Mutating an antibody Fv against the repressor LldR

The target is the DNA-binding transcriptional repressor LldR from Hyphomicrobiales.

Target sequence: MLIEGEMAYLAAERWAPDDMARLETALANMSREEDELGTVDEDLAFRAAIVAASHNKMGIAVYASKMPSIRIGMNMQRGVYKLLPKSRKPQGLKEHRAILDLIRDRKAAEVRDAIYNHISYFHSDLRRYG

Starting Fv, numbered sequentially along each chain: VH: EVQLVQSGRGLVRPGGSLRLSCAASGFDFRYANMSWVRQGPGMGLEWVSTIRSLSGRIYYVDSVKGRFTISRDNSKDTLFLHMTSLRAEDTAVYYCAKESNNPDSAGTFGSWGQGTLVTVSS VL: DIVMTQSPSTLSASVGDRVTITCRASQSIKSYLAWYQQKPGKAPKLLMYKASNLETGVPSRFSGSGSGTEFTLTISSLQTDDFATYYCQKQRKRYITFGPGTKVEIK

The predicted pose of the binder on its target:
């Protein structure tokens, strides 16, 4: 389910200055990371900042309840990325920056589509390599 | 205006303990990555520790692991460094520093405290 | 472990001179390098980030270049306010590393 895409849509529509400050901080924290374990924590902080910026109480609650499963999925995804050729590895920081820019510019439909395409790309690679 | 006001100097014998504080104002402390950077007499800068916002991850330079504890109190906008098992080589000016929130300048320190001299001497 | 070095360790110059300071990393850090200025008894001041971006409020006579493993800080026309020690710093990674410093002294 693409709850993250819908939350990003709402975040683009609803973010307030405090939400943008949190989002920018989370991206900055990811920009420092080379450690894959630290990158999971910082990536989760970025995703949580998007969900919080949606100001959708149900979406926030659902995302919080799924956090353990999301963390497991992200760790598995990193295991798959280690097996990929370098040219096929995701450019996580570039993708996250693009997502933040779309939210900042209030491009709600575009950011939802960008997140959906990110998930679809991972799914395609899993079938190919896995 | 960003301000970082540090605790006063400390004189400690080897093996002793000391707690440094750094009171912050002029920014949202909740979202700031905070660090300690030290400078020995006549020496260059050495990063000591960072506590990140949001995730709360903590990092130390190897030479202080197990002896120093960084912490923060977001309700009082205050950063701490609790130092134990102090050695002569820990003698330095200790700066608290605020990391940039801008992703392009991530990992840089745009705001610094005035410094706290810590002297470890018999 | 990325080791940062700087050259020269000390540089003597006159007001008006063009000054260049070099920083080297033991491994590629792409463009993620910052420069700081420090005067005696004062905290460091951030000058530049991401190799070539000038921090707000820093005079335009300061410029930076480089990528990968070699970086330079240039002061196009040295002023009296510029006599100080300059440090490079690796921006990325969980661990922060500073260069050993370059002292710019009056000739």
């Amino acid at each position: 389910m693409l709850i993250e895409g819908e939350m990003a849509y709402l975040a683009a529509e609803r973010w307030a200055p405090d939400d943008m400050a949190r989002l920018e901080t989370a991206l900055a924290n990811m920009s420092r990371e080379e450690d894959e374990l630290g990158t999971v924590d910082e990536d989760l902080a970025f995703r949580a900042a998007i969900v919080a910026a949606s100001h959708n109480k149900m979406g926030i609650a659902v995302y919080a309840s799924k956090m353990p499963s999301i963390r497991i999925g992200m760790n598995m995804q990193r295991g798959v990325y280690k097996l990929l050729p370098k040219s096929r590895k995701p450019q996580g920081l570039k993708e996250h920056r693009a997502i933040l820019d779309l939210i900042r510019d209030r491009k709600a439909a575009e950011v939802r589509d960008a997140i959906y395409n990110h998930i679809s790309y991972f799914h395609s690679d899993l079938r190919r390599y896995g | 205006e960003v301000q970082l006001v540090q605790s006063g100097r400390g004189l400690v014998r080897p093996g002793g303990s000391l707690r440094l504080s750094c009171a912050a104002s002029g920014f949202d402390f909740r979202y700031a990555n905070m660090s300690w950077v030290r400078q020995g007499p006549g020496m260059g800068l050495e990063w000591v520790s960072t506590i990140r916002s949001l995730s709360g991850r903590i990092y130390y330079v190897d030479s202080v692991k197990g002896r120093f504890t960084i912490s923060r109190d977001n309700s009082k906008d205050t950063l701490f460094l609790h130092m134990t098992s102090l050695r002569a080589e820990d003698t330095a000016v200790y700066y608290c520093a605020k990391e940039s929130n801008n992703p392009d300048s991530a990992g840089t320190f745009g705001s610094w405290g005035q410094g706290t001299l810590v002297t470890v001497s018999s | 472990d990325i080791v940062m070095t700087q050259s020269p360790s000390t540089l003597s110059a006159s007001v008006g001179d063009r000054v260049t300071i070099t920083c080297r990393a033991s491994q590629s850090i792409k463009s993620y390098l910052a420069w700081y200025q420090q005067k005696p008894g004062k905290a460091p001041k951030l000058l530049m980030y991401k190799a070539s971006n000038l921090e707000t409020g820093v005079p335009s006579r300061f410029s930076g270049s480089g990528s990968g493993t070699e970086f330079t800080l240039t002061i196009s026309s040295l002023q009296t306010d510029d006599f100080a020690t300059y440090y490079c710093q690796k921006q990325r990674k969980r661990y922060i590393t500073f260069g050993p410093g370059t002292k710019v002294e009056i000739k």

The structures and binding outcomes here are predictions, with no experimental measurements behind them.

1. The starting Fv is the first reference, and it receives heavy-chain R30H+R52K. R30 forms a salt bridge with target D18, while R52 pairs with target E33 and E42 and lies against the like-charged target R32. For this variant, binding is predicted to deteriorate. K52 keeps both salt bridges and the nearby like charge, and also touches target N29, but H30 has no stable partner. Losing the D18 pairing may be the cost, though the two mutations cannot be separated. Both are dropped.

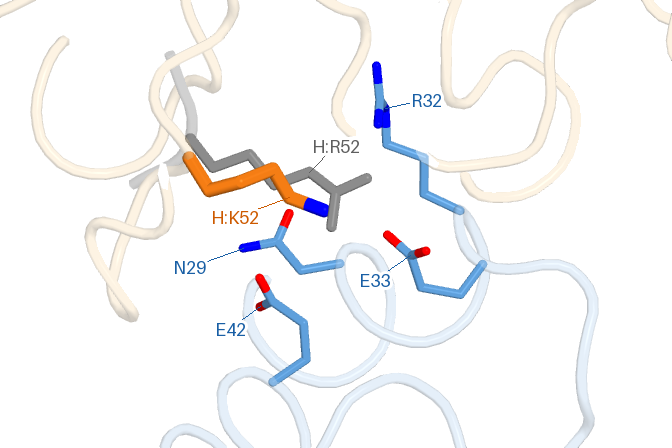
Heavy-chain R52K beside target N29, R32, E33 and E42, with the old side chain gray, the new one orange and target residues blue. Dashes in these pictures mark polar contacts in a single prediction; some don't hold up in repeat predictions, and the text doesn't count them.

2. The next design is heavy-chain R30N+R57S+Y59L. R30 and R57 form salt bridges with target D18 and D41 respectively, and Y59 grazes target E33. Carrying these mutations, the Fv is expected to be a much weaker binder than the reference. No reliable bound arrangement emerges, so the new contacts are unknown. Removing two positive charges that face acidic residues is a plausible cause. The reference stands.

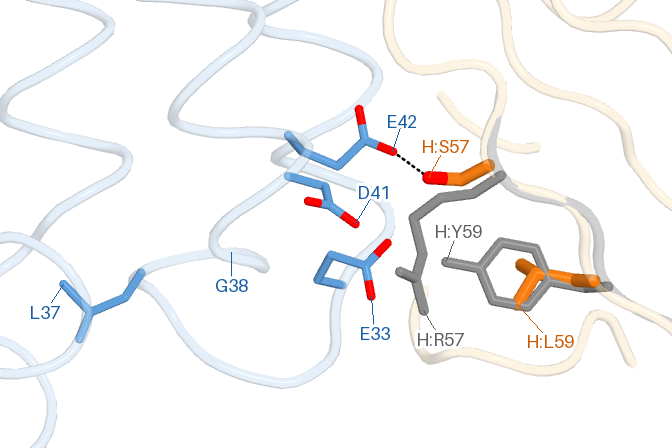
Heavy-chain R57S+Y59L near target E33, G38, D41 and E42.

3. Heavy-chain R52W replaces the arginine that pairs with target E33 and E42 beside target R32. The R52W variant is predicted to bind more strongly, and it becomes the reference. W52 lies against target N29, R32, E33 and E42. A broad, neutral ring can cover these side chains without repelling R32, which seems to outweigh the lost salt bridges.

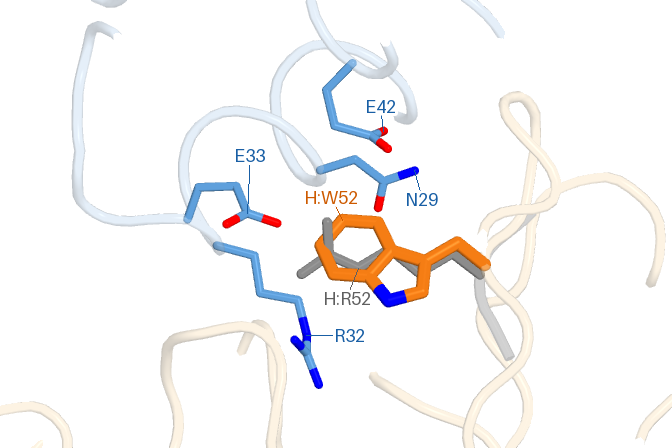
Heavy-chain R52W among target N29, R32, E33 and E42.

4. Heavy-chain S55T adds a methyl group to a serine that touches target D41 and hydrogen-bonds to target E42. Given S55T, the Fv is expected to bind the target worse. T55 keeps both contacts, so the local picture does not explain the result. Farther away, heavy-chain Y31 loses its hydrogen bond to target D18 and some packing, while new hydrogen bonds form to target T25. The branched side chain may shift how the Fv sits. Serine stays.

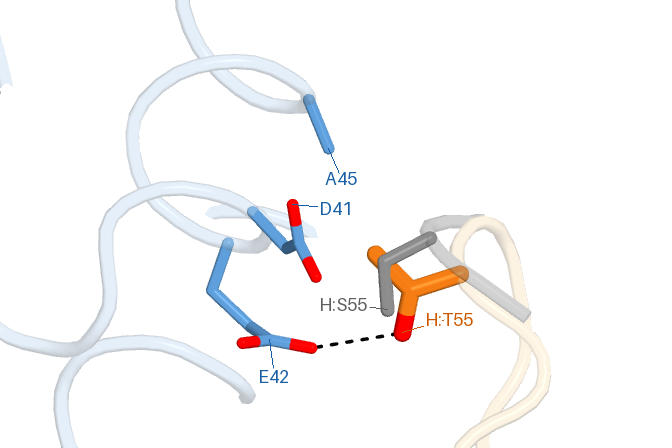
Heavy-chain S55T with target D41, E42 and A45.

5. This design combines heavy-chain W52H + light-chain K30H. W52 covers target N29, R32, E33 and E42, and K30 forms a salt bridge with target E34. In silico, the pair should lower affinity sharply. The Fv cannot be placed on the target with confidence. A smaller ring at position 52 may cover too little surface, but the lost light-chain charge could also contribute. Neither mutation is kept.

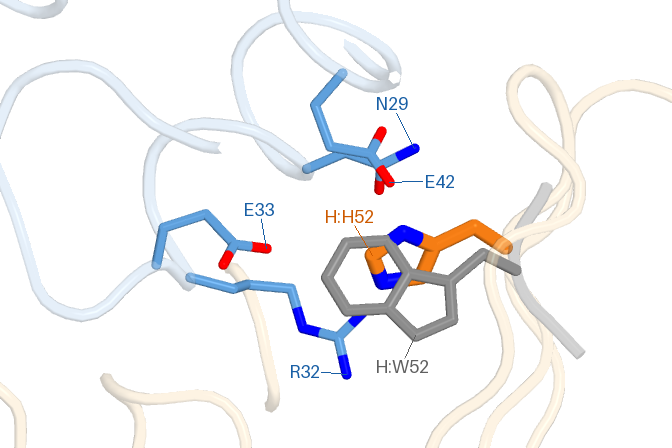
Heavy-chain W52H with target N29, R32, E33 and E42.

6. Light-chain Y95I changes a tyrosine that has no lasting contact with the target. The resulting Fv is predicted to bind about as tightly as the reference. I95 also makes no lasting contact, which probably explains the indifference. The reference is unchanged.

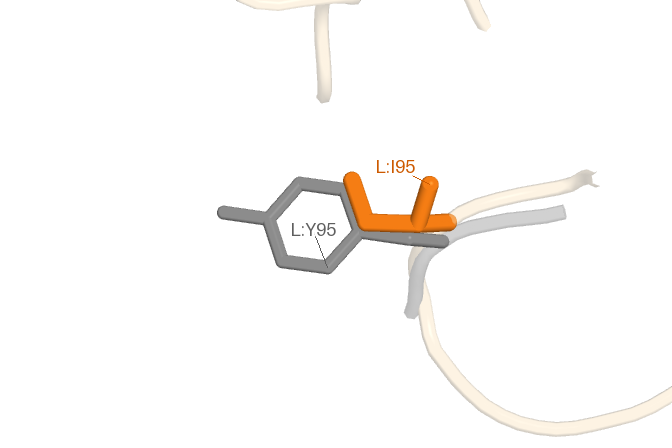
Light-chain Y95I, with no target residue near enough to draw.

7. Next comes heavy-chain D28S+P103V + light-chain R92G. D28 sits near the like-charged target D18, P103 touches target A28, and R92 hydrogen-bonds to the backbone of target S31 while resting on target R32. For this variant, predicted binding improves, and it becomes the reference. S28 hydrogen-bonds to D18, V103 reaches target L27 as well as A28, and G92 only brushes R32. Heavy-chain D104 also regains the salt bridge to target R97 that it had at the start. Relief of charge repulsion and better hydrophobic packing are both plausible, but no single mutation can be credited.

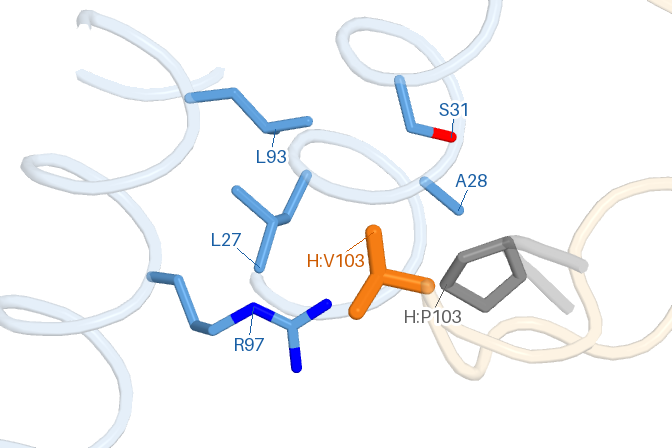
Heavy-chain P103V with target L27, A28, S31, L93 and R97.

8. Heavy-chain S28L+Y31Q alters CDR-H1. S28 hydrogen-bonds to target D18, and Y31 lies across target D18, A21 and R22. Carrying both mutations, the Fv is modelled as a far weaker binder than the reference. L28 touches D18 without a hydrogen bond. Q31 bonds to the backbone of D18 and R22 but keeps packing only against R22, and the salt bridge from heavy-chain D104 to target R97 disappears. Burying an acid under leucine and removing an aromatic ring may both hurt. The pair is discarded.

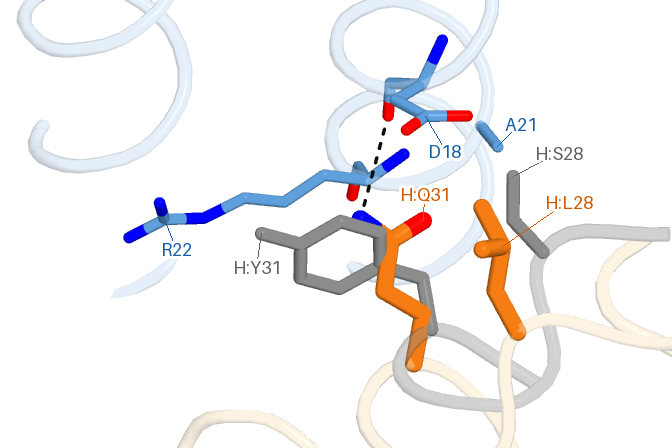
Heavy-chain S28L+Y31Q with target D18, A21 and R22.

9. Light-chain N53T changes a CDR-L2 residue that does not consistently meet the target. The N53T variant is expected to bind about as strongly as the reference. Threonine finds no partner either, so there is apparently little to gain or lose. N53 stays.

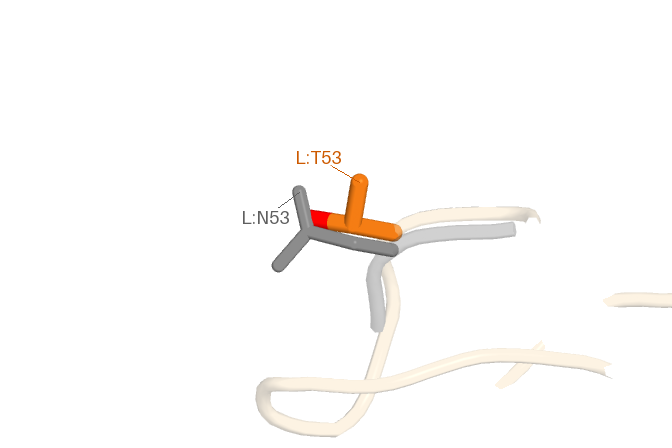
Light-chain N53T, with no target residue within drawing distance.

10. Heavy-chain R57M replaces an arginine that, in the current reference, forms a salt bridge with target E42. Given R57M, the Fv is predicted to bind the target worse. M57 makes no stable contact, and heavy-chain W52 and S55 both lose E42, which pairs with light-chain K93 instead. Methionine is long but neutral, suggesting that this acidic patch needs a positive charge at position 57. The mutation is dropped.

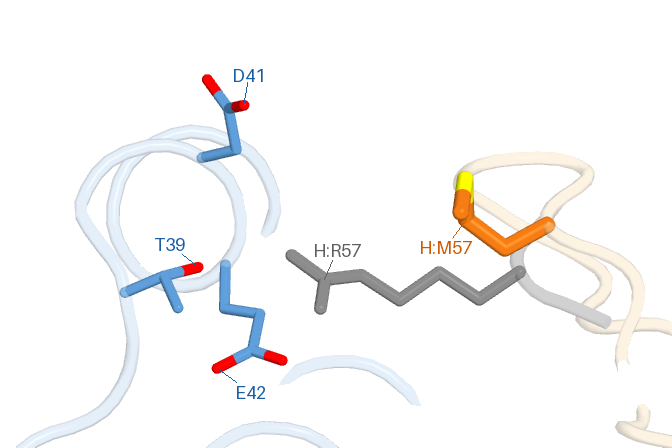
Heavy-chain R57M near target T39, D41 and E42.

11. Heavy-chain E99N+N101H+G107K alters CDR-H3. E99 forms a salt bridge with target R32, N101 touches target E24 and T25, and G107 just reaches R32. In silico, the combination should lower affinity greatly. N99 loses R32, H101 retains only E24, and K107 hydrogen-bonds to the backbone of target A28 and S31. Heavy-chain W52 also loses target R32 and E42. Removing the counter-charge of R32 while placing a lysine nearby is a likely, though unisolated, cause. The reference stands.

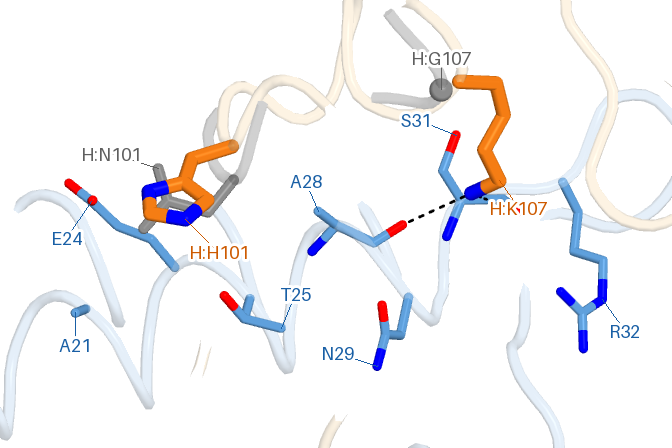
Heavy-chain N101H+G107K with target E24, T25, A28, S31 and R32.

12. This design is heavy-chain R57K + light-chain Q91Y. R57 pairs with target E42, whereas Q91 has no steady partner on the target. The resulting Fv is predicted to be a tighter binder, and it becomes the reference. K57 forms salt bridges with target E33 and E42, hydrogen-bonds to the backbone of target G38 and touches target D41. Y91 gains no stable contact. Lysine appears to fit the acidic patch better, although an indirect effect of Y91 cannot be excluded.

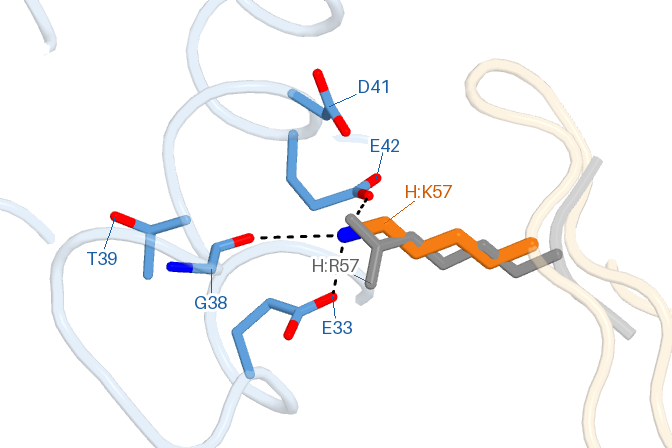
Heavy-chain R57K with target E33, G38, T39, D41 and E42.

13. In heavy-chain S53A+I58T+G110V, only S53 starts with a stable contact, a hydrogen bond from its backbone to target N29. For this variant, computed binding persists essentially unchanged. A53 keeps that bond, which does not need the serine hydroxyl, and T58 and V110 remain unengaged. None is carried forward.

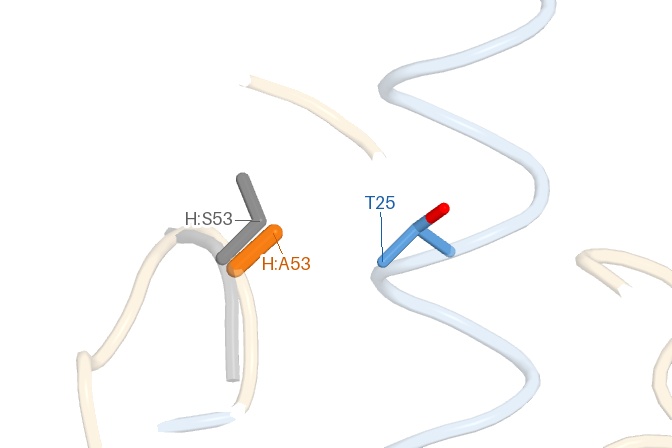
Heavy-chain S53A beside target T25.

14. The next design is heavy-chain S28R+L54F + light-chain R94V. S28 hydrogen-bonds to target D18, L54 nestles among target R22, T25, A26 and A45, and R94 forms a salt bridge with target E33. Carrying these mutations, the Fv is predicted to be a much weaker binder than the reference. R28 gains a salt bridge with D18 and F54 keeps the same neighbours, but V94 loses E33. Heavy-chain S53 also loses its bond to target N29. The missing light-chain charge or crowding by the larger side chains may outweigh the new pairing. All three are rejected.

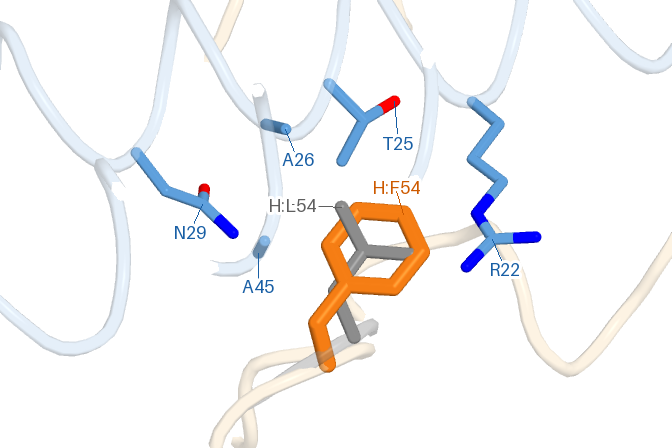
Heavy-chain L54F with target R22, T25, A26, N29 and A45.

15. Light-chain K30G removes a lysine that paired with target E34 in an earlier reference but now has no stable contact. The K30G variant is predicted to bind about as strongly as the reference. Glycine makes no contact either, so the side chain seems dispensable in this background. The reference is retained.

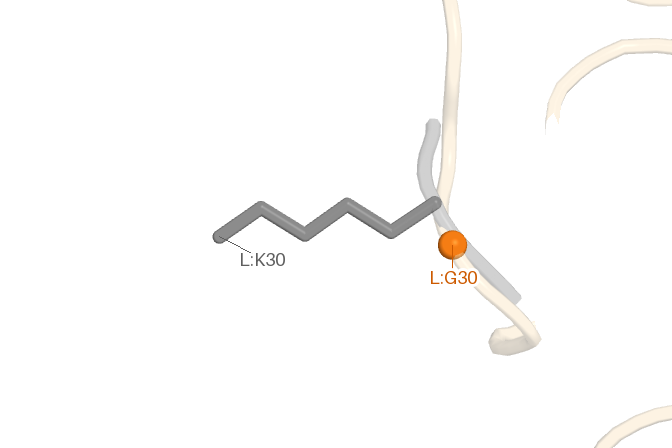
Light-chain K30G, with no target residue close enough to show.

The best Fv overall is design 12, which is predicted to bind far better than the start and has a confidently modelled interface. It carries heavy-chain D28S+R52W+R57K+P103V and light-chain Q91Y+R92G.

Final sequence: VH: EVQLVQSGRGLVRPGGSLRLSCAASGFSFRYANMSWVRQGPGMGLEWVSTIWSLSGKIYYVDSVKGRFTISRDNSKDTLFLHMTSLRAEDTAVYYCAKESNNVDSAGTFGSWGQGTLVTVSS VL: DIVMTQSPSTLSASVGDRVTITCRASQSIKSYLAWYQQKPGKAPKLLMYKASNLETGVPSRFSGSGSGTEFTLTISSLQTDDFATYYCQKYGKRYITFGPGTKVEIK

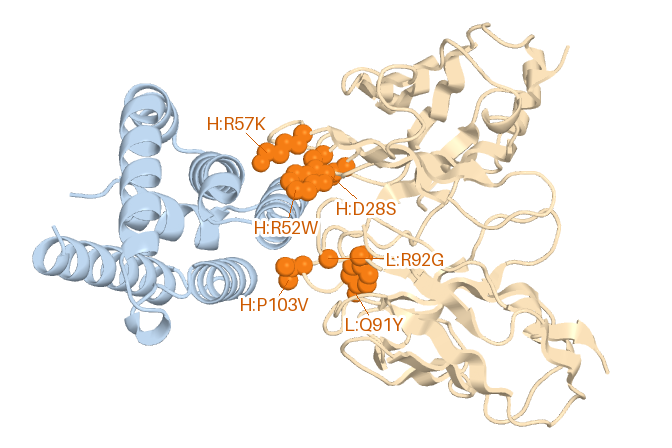
The final complex, with the target pale blue, the Fv pale orange and side chains that differ from the start as orange spheres.

The predictions favor an interface carried mainly by the heavy chain. At its centre they prefer a large, neutral aromatic, heavy-chain W52, over target N29, R32, E33 and E42; this is the only gain traced to a single mutation. Around it they favor matched charges: heavy-chain K57 and light-chain R94 facing the target's E33 and E42 patch, and heavy-chain E99 and D104 facing target R32 and R97. Along the target's helices, the preferred heavy chain has a small hydrogen-bonding residue at 28, an aromatic at 31, serine at 55, and moderate aliphatic side chains at 54 and 103. Several of these preferences rest on combined mutations.

The predictions disfavor methionine at heavy-chain 57 and threonine at 55. With less certainty, they also argue against like charges near target D18 or R32, a smaller ring at heavy-chain 52, and extra bulk at heavy-chain 28 or 54. The mutations tried at light-chain 53 and 95 and heavy-chain 53, 58 and 110 make little predicted difference.